# Editing a nanobody against a CUB domain-containing protein

The target was a CUB domain-containing protein from a Verrucomicrobiota bacterium: MKNRKNILTYIVAALSILVTSASSSPAAPAQTYHGTLTGGTFFCGGNPVPVFTVTGNWNVSIDPATPAQVTLNVFYDGSHHLSFGYNALVLVSSSGGVYVFAGFGDSATATLDTTMAPATFSWHVELGGGCPPEHPYDSLTFFGLASRGGG

The starting nanobody, numbered sequentially along its chain, was: EVQLQASGGGFVQPGGSLRLSCAASGATFGNGKMGWFRQAPGKEREFVSAIRLSGDGKHYYADSVKGRFTISRDNSKNTVYLQMNSLRAEDTATYYCAWRLFSYDGGLTVYWGQGTQVTVSS

Modelled complex:
């Protein structure tokens, strides 16, 4: 993720499409994407938290009958590990192979861009719970490259 | 194990009201967010409302329900409520509660309850 304008643009577009749900958005086809993380940013109160290494993997499962599911395994700054299973992402826009999802309103957003070569994936989530010393962050953003199918 | 029990659905005339409840067990209630989604036959499941279980209780609403629905929590009963007023035919759906649980050593997981039917018919 290069700058905050891009993040805000996606969030605004997702909210706008929720407001205008009468617009035709084609159903996302049932399929799976996977990949590795190329980066991530941890935040406390909107301010970046020092995290020097971020690695891991993800899968995104899209199913028109149920909300989309994201799973991530994240390793940061040595042996710290977070595991995510988030199956409450609902499709809010689909345009020419770019899929934008939102979960629990604007508290989680994801973008899968299959028009890129390779495809890209980004995910932002608010955790809640403040910024305790052992996990001094309350929101996270992760990015990576995505491949269709396989694991 | 996390369990969610949704209740309070039923039949109601347009303009009427219903109150949905989602009782949670199996983890610390004041953790994460709980909310409601709905799904009408032949349509994709959509977000309705959510509330943060800790802090100031920030809440969220889909635009289609703002001003008509109110989400709230009762920590003494480990329960989240959705007060639905001014109901319309398009609110007819199965309503599902969900709990987005955060664990510092396990990360973030979403659990779903069984649906409760809301039918608004003239």
């Amino acid at each position: 993720m290069k700058n905050r304008k891009n993040i805000l643009t996606y969030i605004v577009a997702a909210l706008s499409i929720l407001v205008t749900s009468a617009s035709s958005s084609p159903a996302a086809p049932a399929q799976t994407y996977h990949g590795t993380l190329t980066g991530g940013t941890f935040f406390c109160g909107g301010n970046p938290v020092p995290v020097f290494t971020v690695t891991g993997n993800w899968n995104v499962s899209i199913d028109p009958a149920t909300p989309a599911q994201v799973t991530l395994n994240v390793f940061y700054d040595g042996s710290h590990h977070l595991s995510f299973g988030y199956n409450a992402l609902v499709l809010v826009s689909s345009s020419g192979g770019v899929y934008v999802f939102a979960g629990f309103g604007d508290s989680a957003t994801a973008t899968l861009d299959t028009t890129m070569a390779p495809a890209t994936f980004s995910w932002h989530v608010e955790l809640g719970g403040g910024c305790p010393p052992e996990h001094p962050y309350d929101s996270l953003t992760f990015f990576g490259l995505a491949s269709r199918g396989g694991g | 194990e996390v369990q969610l029990q949704a209740s309070g659905g039923g039949f109601v005339q347009p303009g009427g009201s219903l109150r949905l409840s989602c009782a949670a067990s199996g983890a610390t209630f004041g953790n994460g967010k709980m909310g409601w989604f709905r799904q009408a036959p032949g349509k994709e499941r959509e977000f309705v409302s959510a509330i943060r279980l800790s802090g100031d209780g920030k809440h969220y609403y889909a635009d289609s329900v703002k001003g008509r629905f109110t989400i709230s929590r009762d920590n003494s009963k480990n329960t989240v409520y959705l007060q639905m007023n001014s109901l319309r035919a398009e609110d007819t759906a199965t309503y599902y509660c969900a709990w987005r649980l955060f664990s510092y050593d396990g990360g973030l997981t979403v659990y779903w309850g069984q649906g409760t039917q809301v039918t608004v018919s003239s």

All structures and outcomes here were computed, and none was tested by experiment.

## A50R + R100M + L108D

Let's begin with three nanobody residues. A50 in CDR2 lay against target F104. In CDR3, R100 touched target Y86, F104 and L127, while L108 contacted target F84 and Y86 and made backbone hydrogen bonds with that strand.

The candidate ranked far worse than the start, with no reliable pose. New charges beside aromatic rings may have been costly, but no edit was isolated.

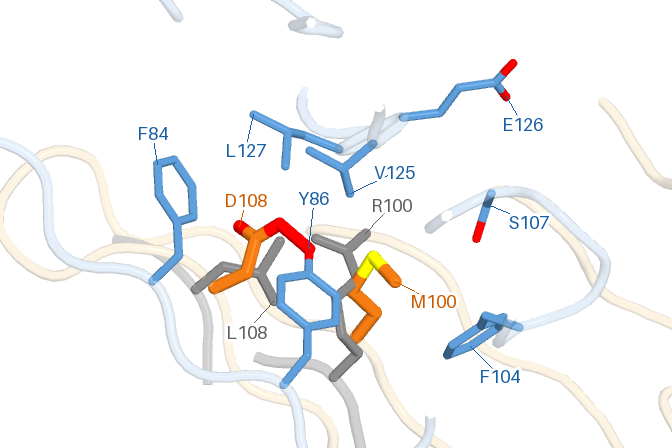
L108D and R100M near target F84, Y86 and F104, with old side chains gray, new ones orange and target residues blue. Here and below, any dashes link polar atoms that lie close in one sampled model; a bond that most other predictions lack is treated as absent in the text.

## L108Y

Now tyrosine alone replaced the leucine against target F84 and Y86. The modelled interface deteriorated sharply, leaving no credible complex. Perhaps the larger, rigid ring could not fit while the backbone stayed paired with the target strand.

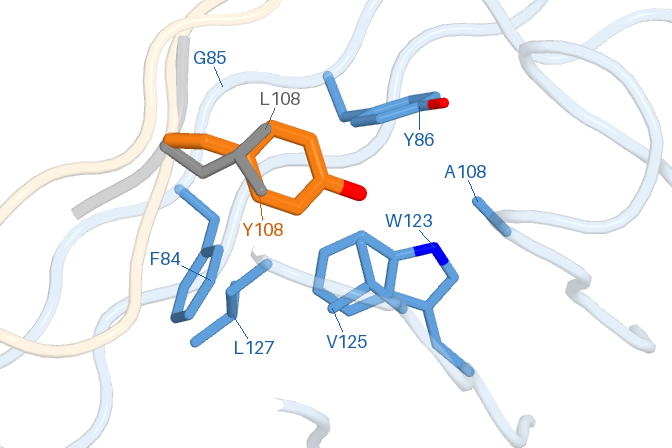
L108Y superimposed on the earlier pose, near target F84, Y86 and L127.

## G35A + F102S + V110M

G35 in CDR1 grazed target F104. In CDR3, F102 rested on target L127 and V110 on target Y86, A88 and F104.

Together, the edits were predicted to impair binding severely, and the nanobody could not be placed reliably. Crowding or the lost ring could have been responsible.

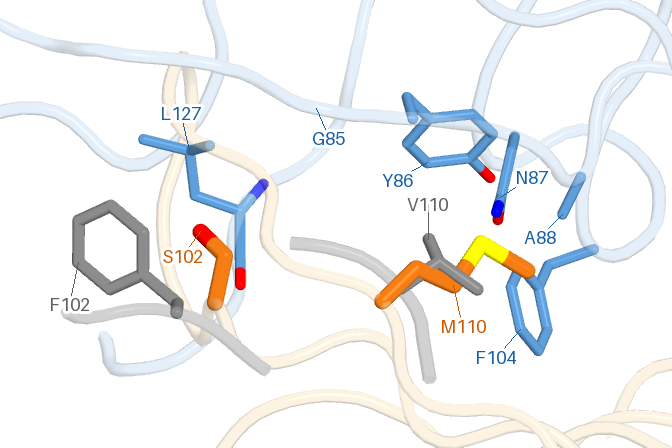
V110M and F102S overlaid on the earlier pose, near target Y86, F104 and L127.

## K33F + G106P + L108P

K33 in CDR1 hydrogen-bonded to target S107 and formed a salt bridge with target E126. G106 in CDR3 brushed target S83, and L108 paired with target S83 and G85.

The ranking held about level, so the start remained the incumbent. P108 touched target F84 but lost the backbone bonds, as proline has no amide hydrogen to donate. F33 met target S107, E126 and G128, and nanobody K58 picked up the salt bridge. Gains and losses may have cancelled.

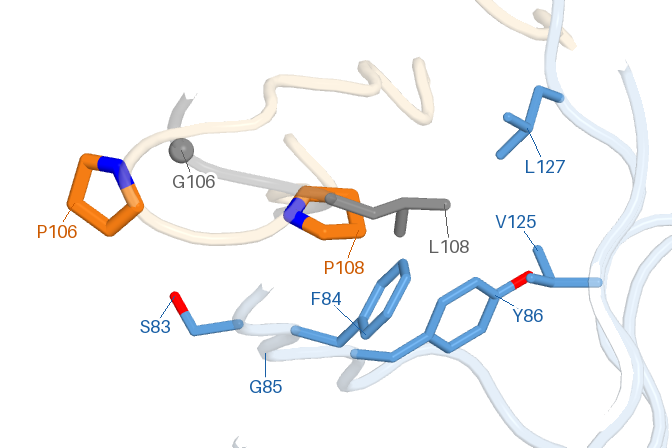
L108P and G106P near target S83, F84 and Y86.

## R100E + G106V + L108P

Here R100 was edited along with the two residues beside the target's S83–G85 strand. The arginine had hydrogen-bonded to the backbone of target E126 and L127.

The modelled interface improved, and all three edits entered the incumbent. E100 hydrogen-bonded to target Y86 and S107, P108 nestled against target F84, Y86 and L127, and V106 made only light contact. Glutamate can accept a bond from a tyrosine hydroxyl, which plausibly helped, though the credit belonged to the set.

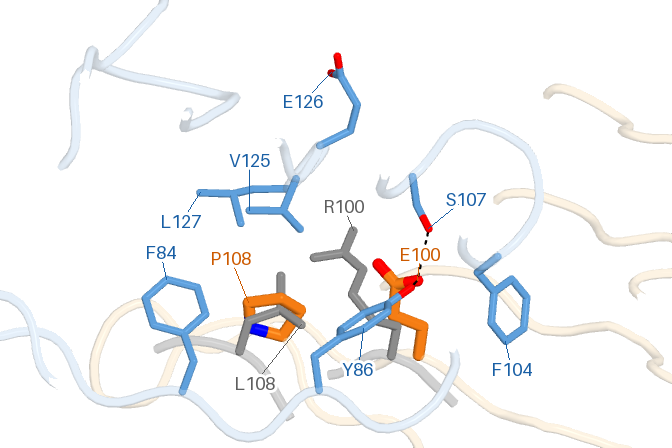
R100E and L108P near target Y86, F104, S107 and L127.

## A98I

A98, at the base of CDR3, sat against target F104. With isoleucine, the candidate ranked worse. I98 still touched that ring, but the pose shifted and nanobody V110 lost it, suggesting too little room for a branched side chain.

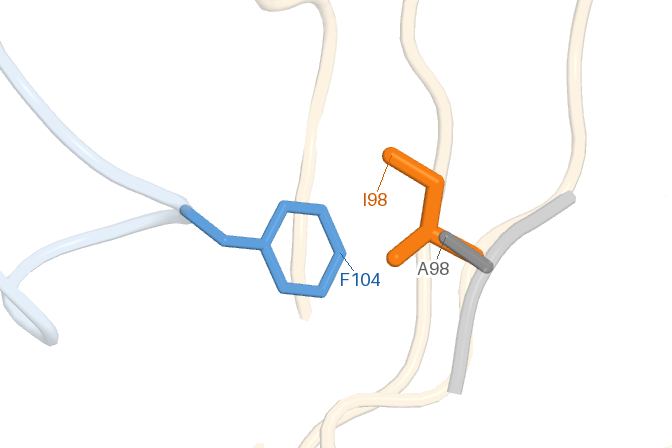
A98I beside target F104.

## P108Y

The incumbent's proline lay against target F84, Y86 and L127. Tyrosine made the modelled interaction weaker. Y108 left target F84 and reached toward S107, V125 and E126 as the pose moved. Once again, the ring seemed too large for the existing arrangement.

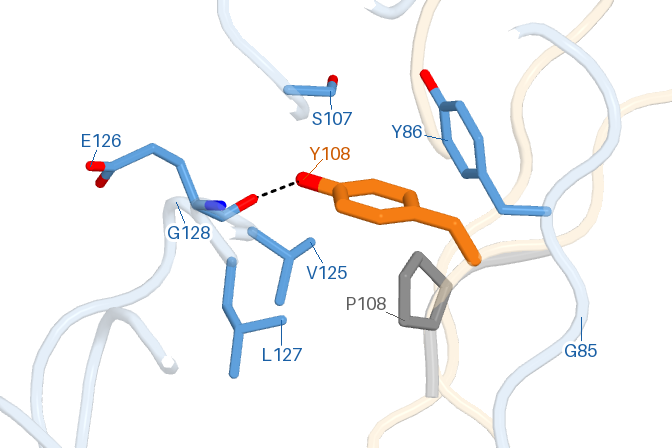
P108Y near target Y86, V125, E126 and L127.

## A98M + V106Y + P108V

A98 touched target F104, V106 skimmed target S83 and F84, and P108 met target F84 and Y86. This candidate ranked far worse and yielded no dependable pose. Bulk at 98 was again a suspect, though either other edit could have contributed.

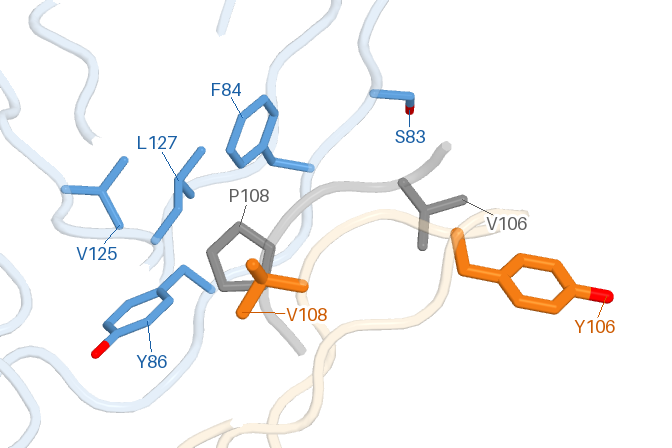
P108V and V106Y placed on the earlier pose, near target S83, F84 and Y86.

## R52F

R52 in CDR2 had originally formed a salt bridge with target E126, but had no consistent partner in the incumbent.

Phenylalanine was predicted to improve binding greatly, and it was carried forward. F52 settled against target S107, E126, L127 and G128. Nanobody F102 also reached target Y137, and V106 gained a backbone bond with target S83. A flat ring probably covered this patch better than a flexible, charged chain.

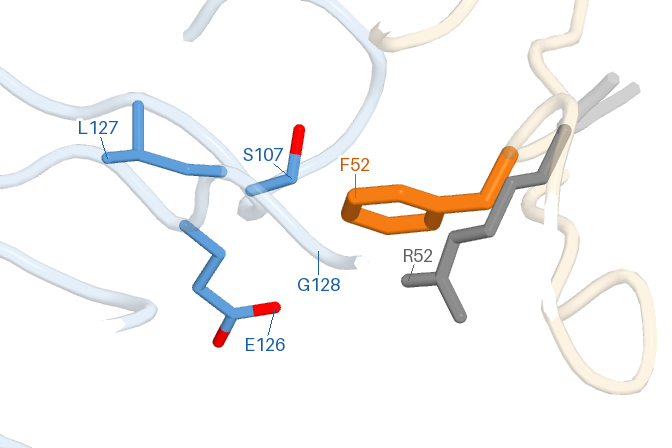
R52F beside target S107, E126, L127 and G128.

## V110I

V110 sat among target Y86, A88 and F104, and isoleucine added just one carbon. The modelled interface deteriorated markedly. I110 kept those neighbours and added target N87, while nanobody F102 lost target H135. A tight fit was possible, but the contacts did not explain so large a drop.

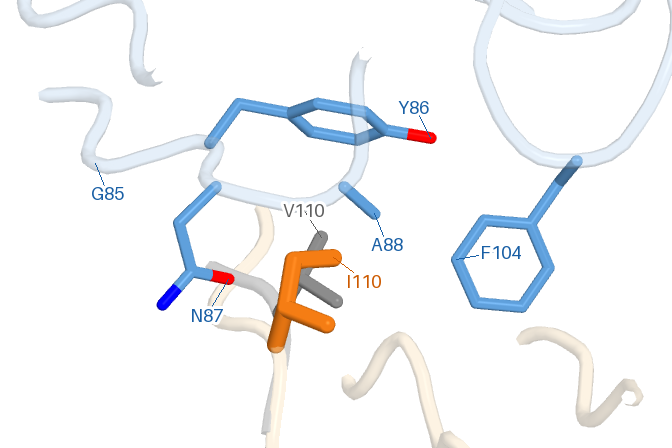
V110I among target Y86, N87, A88 and F104.

## G35Y + A50G + G107S

G35 and A50 both bordered target F104, and G107 in CDR3 lightly touched target L82 and F84. The candidate ranked far below the incumbent, without a trustworthy pose. Tyrosine may have crowded target F104, although its effect was not separable.

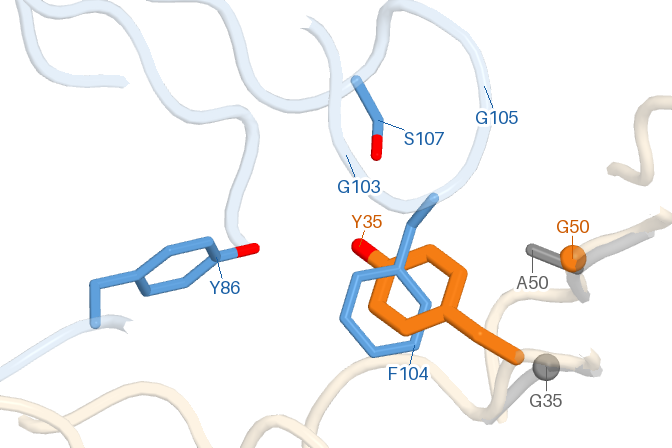
G35Y and A50G mapped onto the earlier pose, near target Y86, F104 and G105.

## E100N

E100 hydrogen-bonded to target Y86 and leaned on target F104. Asparagine made the modelled interaction much weaker. N100 still touched both rings, but the hydrogen bond disappeared, presumably because the shorter, neutral side chain was a poorer partner for the hydroxyl.

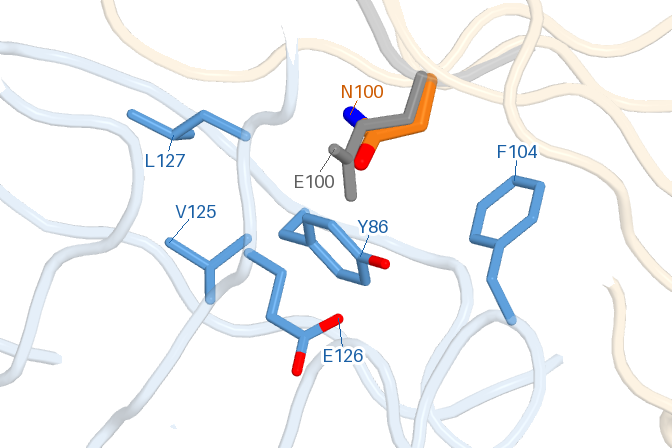
E100N near target Y86 and F104.

## A50R

This time, the alanine against target F104 was edited alone. Predicted binding was essentially unchanged, and the incumbent stayed. R50 kept that contact and formed a salt bridge with target D106, but nanobody K58 lost its bridge to target E126. The new ion pair was apparently offset by losses elsewhere.

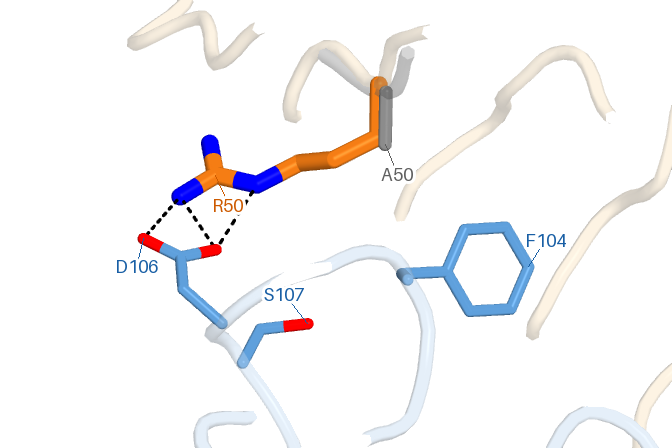
A50R near target F104, D106 and S107.

## E100R

Next, the glutamate bonded to target Y86 reverted to arginine. The modelled interface deteriorated drastically, and no convincing pose emerged. The starting design had accommodated arginine, so the edited surroundings probably now favored a shorter hydrogen-bond acceptor.

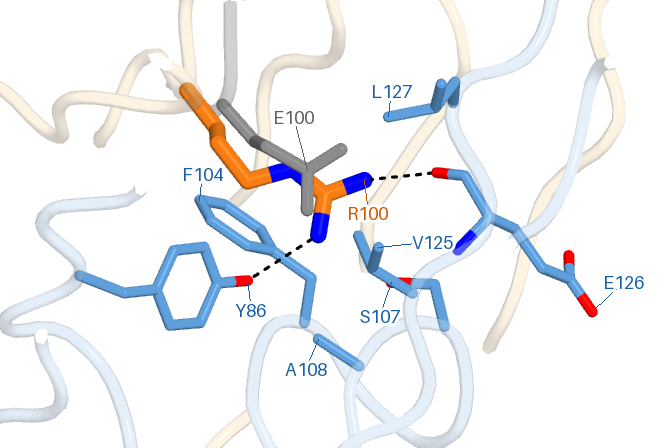
E100R near target Y86, F104 and E126.

## K33M

K33 now touched target F104 and hydrogen-bonded to target S107 and the backbone of E126. With methionine, the candidate ranked far worse.

M33 still met target F104 and S107 but made no hydrogen bonds, and nanobody E100 lost its bond to target Y86. Lysine may have supported a polar network around E100. That would fit the earlier tolerance of K33F, in a candidate that still had R100.

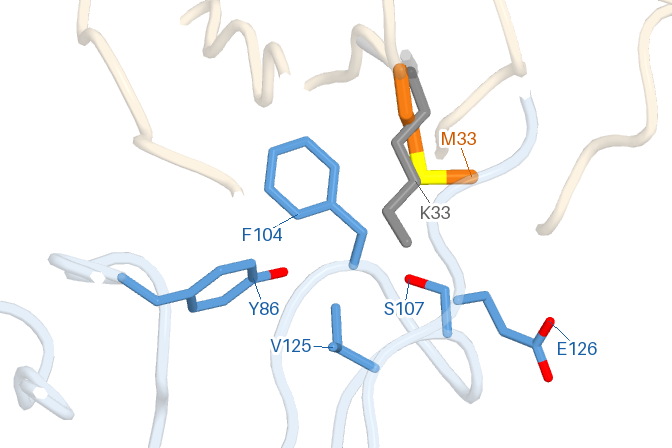
K33M near target Y86, F104, S107 and E126.

## G35D + F52Y + Y104W

G35 bordered target F104, F52 covered target E126 through G128, and nanobody Y104 in CDR3 rested on target E134 and H135. The combination was predicted to impair binding heavily, with no secure placement. Burying aspartate beside a ring was one possible cause among three edits.

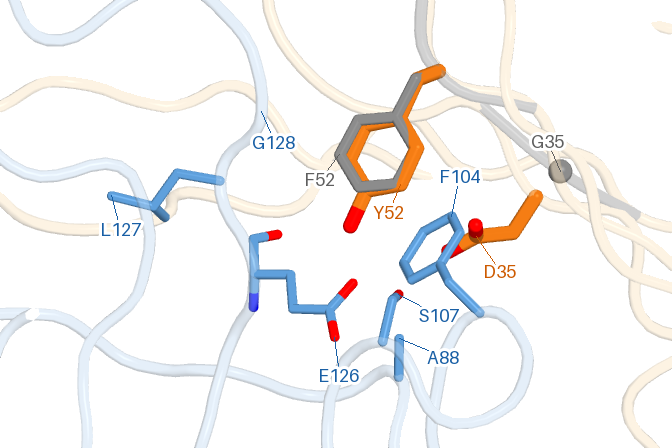
F52Y and G35D set on the earlier pose, near target F104, S107 and E126.

## G35R + F102Y + V106T

Besides G35, next to target F104, this candidate altered F102, which touched target L127, H135 and Y137, and V106, which paired with target S83. The modelled interaction got far weaker, and the pose was unresolved. Every replacement of G35 had accompanied such a result, though always with other edits.

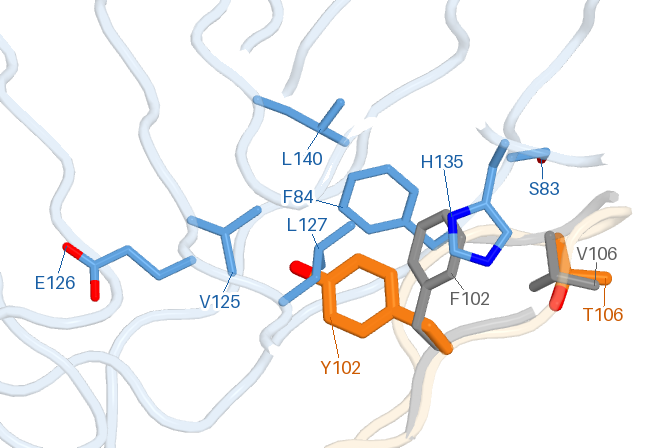
F102Y and V106T superimposed on the earlier pose, near target S83, L127 and H135.

## F52R + Y104K + V106A

F52 spanned target S107 and E126 through G128, nanobody Y104 met target E134 and H135, and V106 bonded to the backbone of target S83.

The candidate ranked worse. R52 retained only target G128, K104 made just a backbone bond to target H135, and A106 lost its strand pairing. Reduced aromatic packing was a likely contributor, consistent with R52F.

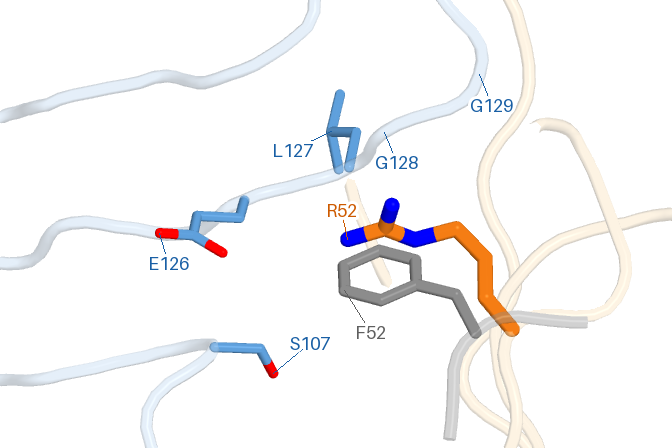
F52R near target S107, E126, L127 and G128.

## What this target wants from a binder

The best design carried R52F + R100E + G106V + L108P and ranked far better than the start, with a confidently predicted interface: EVQLQASGGGFVQPGGSLRLSCAASGATFGNGKMGWFRQAPGKEREFVSAIFLSGDGKHYYADSVKGRFTISRDNSKNTVYLQMNSLRAEDTATYYCAWELFSYDVGPTVYWGQGTQVTVSS

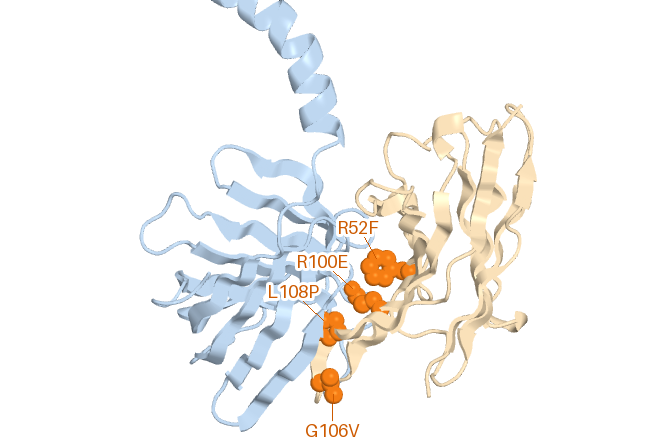
The final complex, with the target pale blue, the nanobody pale orange and side chains that differ from the start as orange spheres.

So what did the predictions favor? Around target Y86 and F104, they favored a close fit from nanobody F37, F47, A50, A98 and V110, with E100 bonding to the tyrosine and K33 to target S107 and E126. Nanobody F52 supplied an aromatic face for the target's E126–G128 patch, while F102 and Y104 lay around target H135. Compact P108 suited target F84 and Y86, and V106 paired with target S83 through its backbone.

The predictions argued against extra bulk at nanobody positions 98 and 110, tyrosine at 108, and giving up K33 or E100 in this setting. Keeping G35 looked prudent, though it was never edited alone. Added contacts, even a salt bridge, did not by themselves improve predicted binding.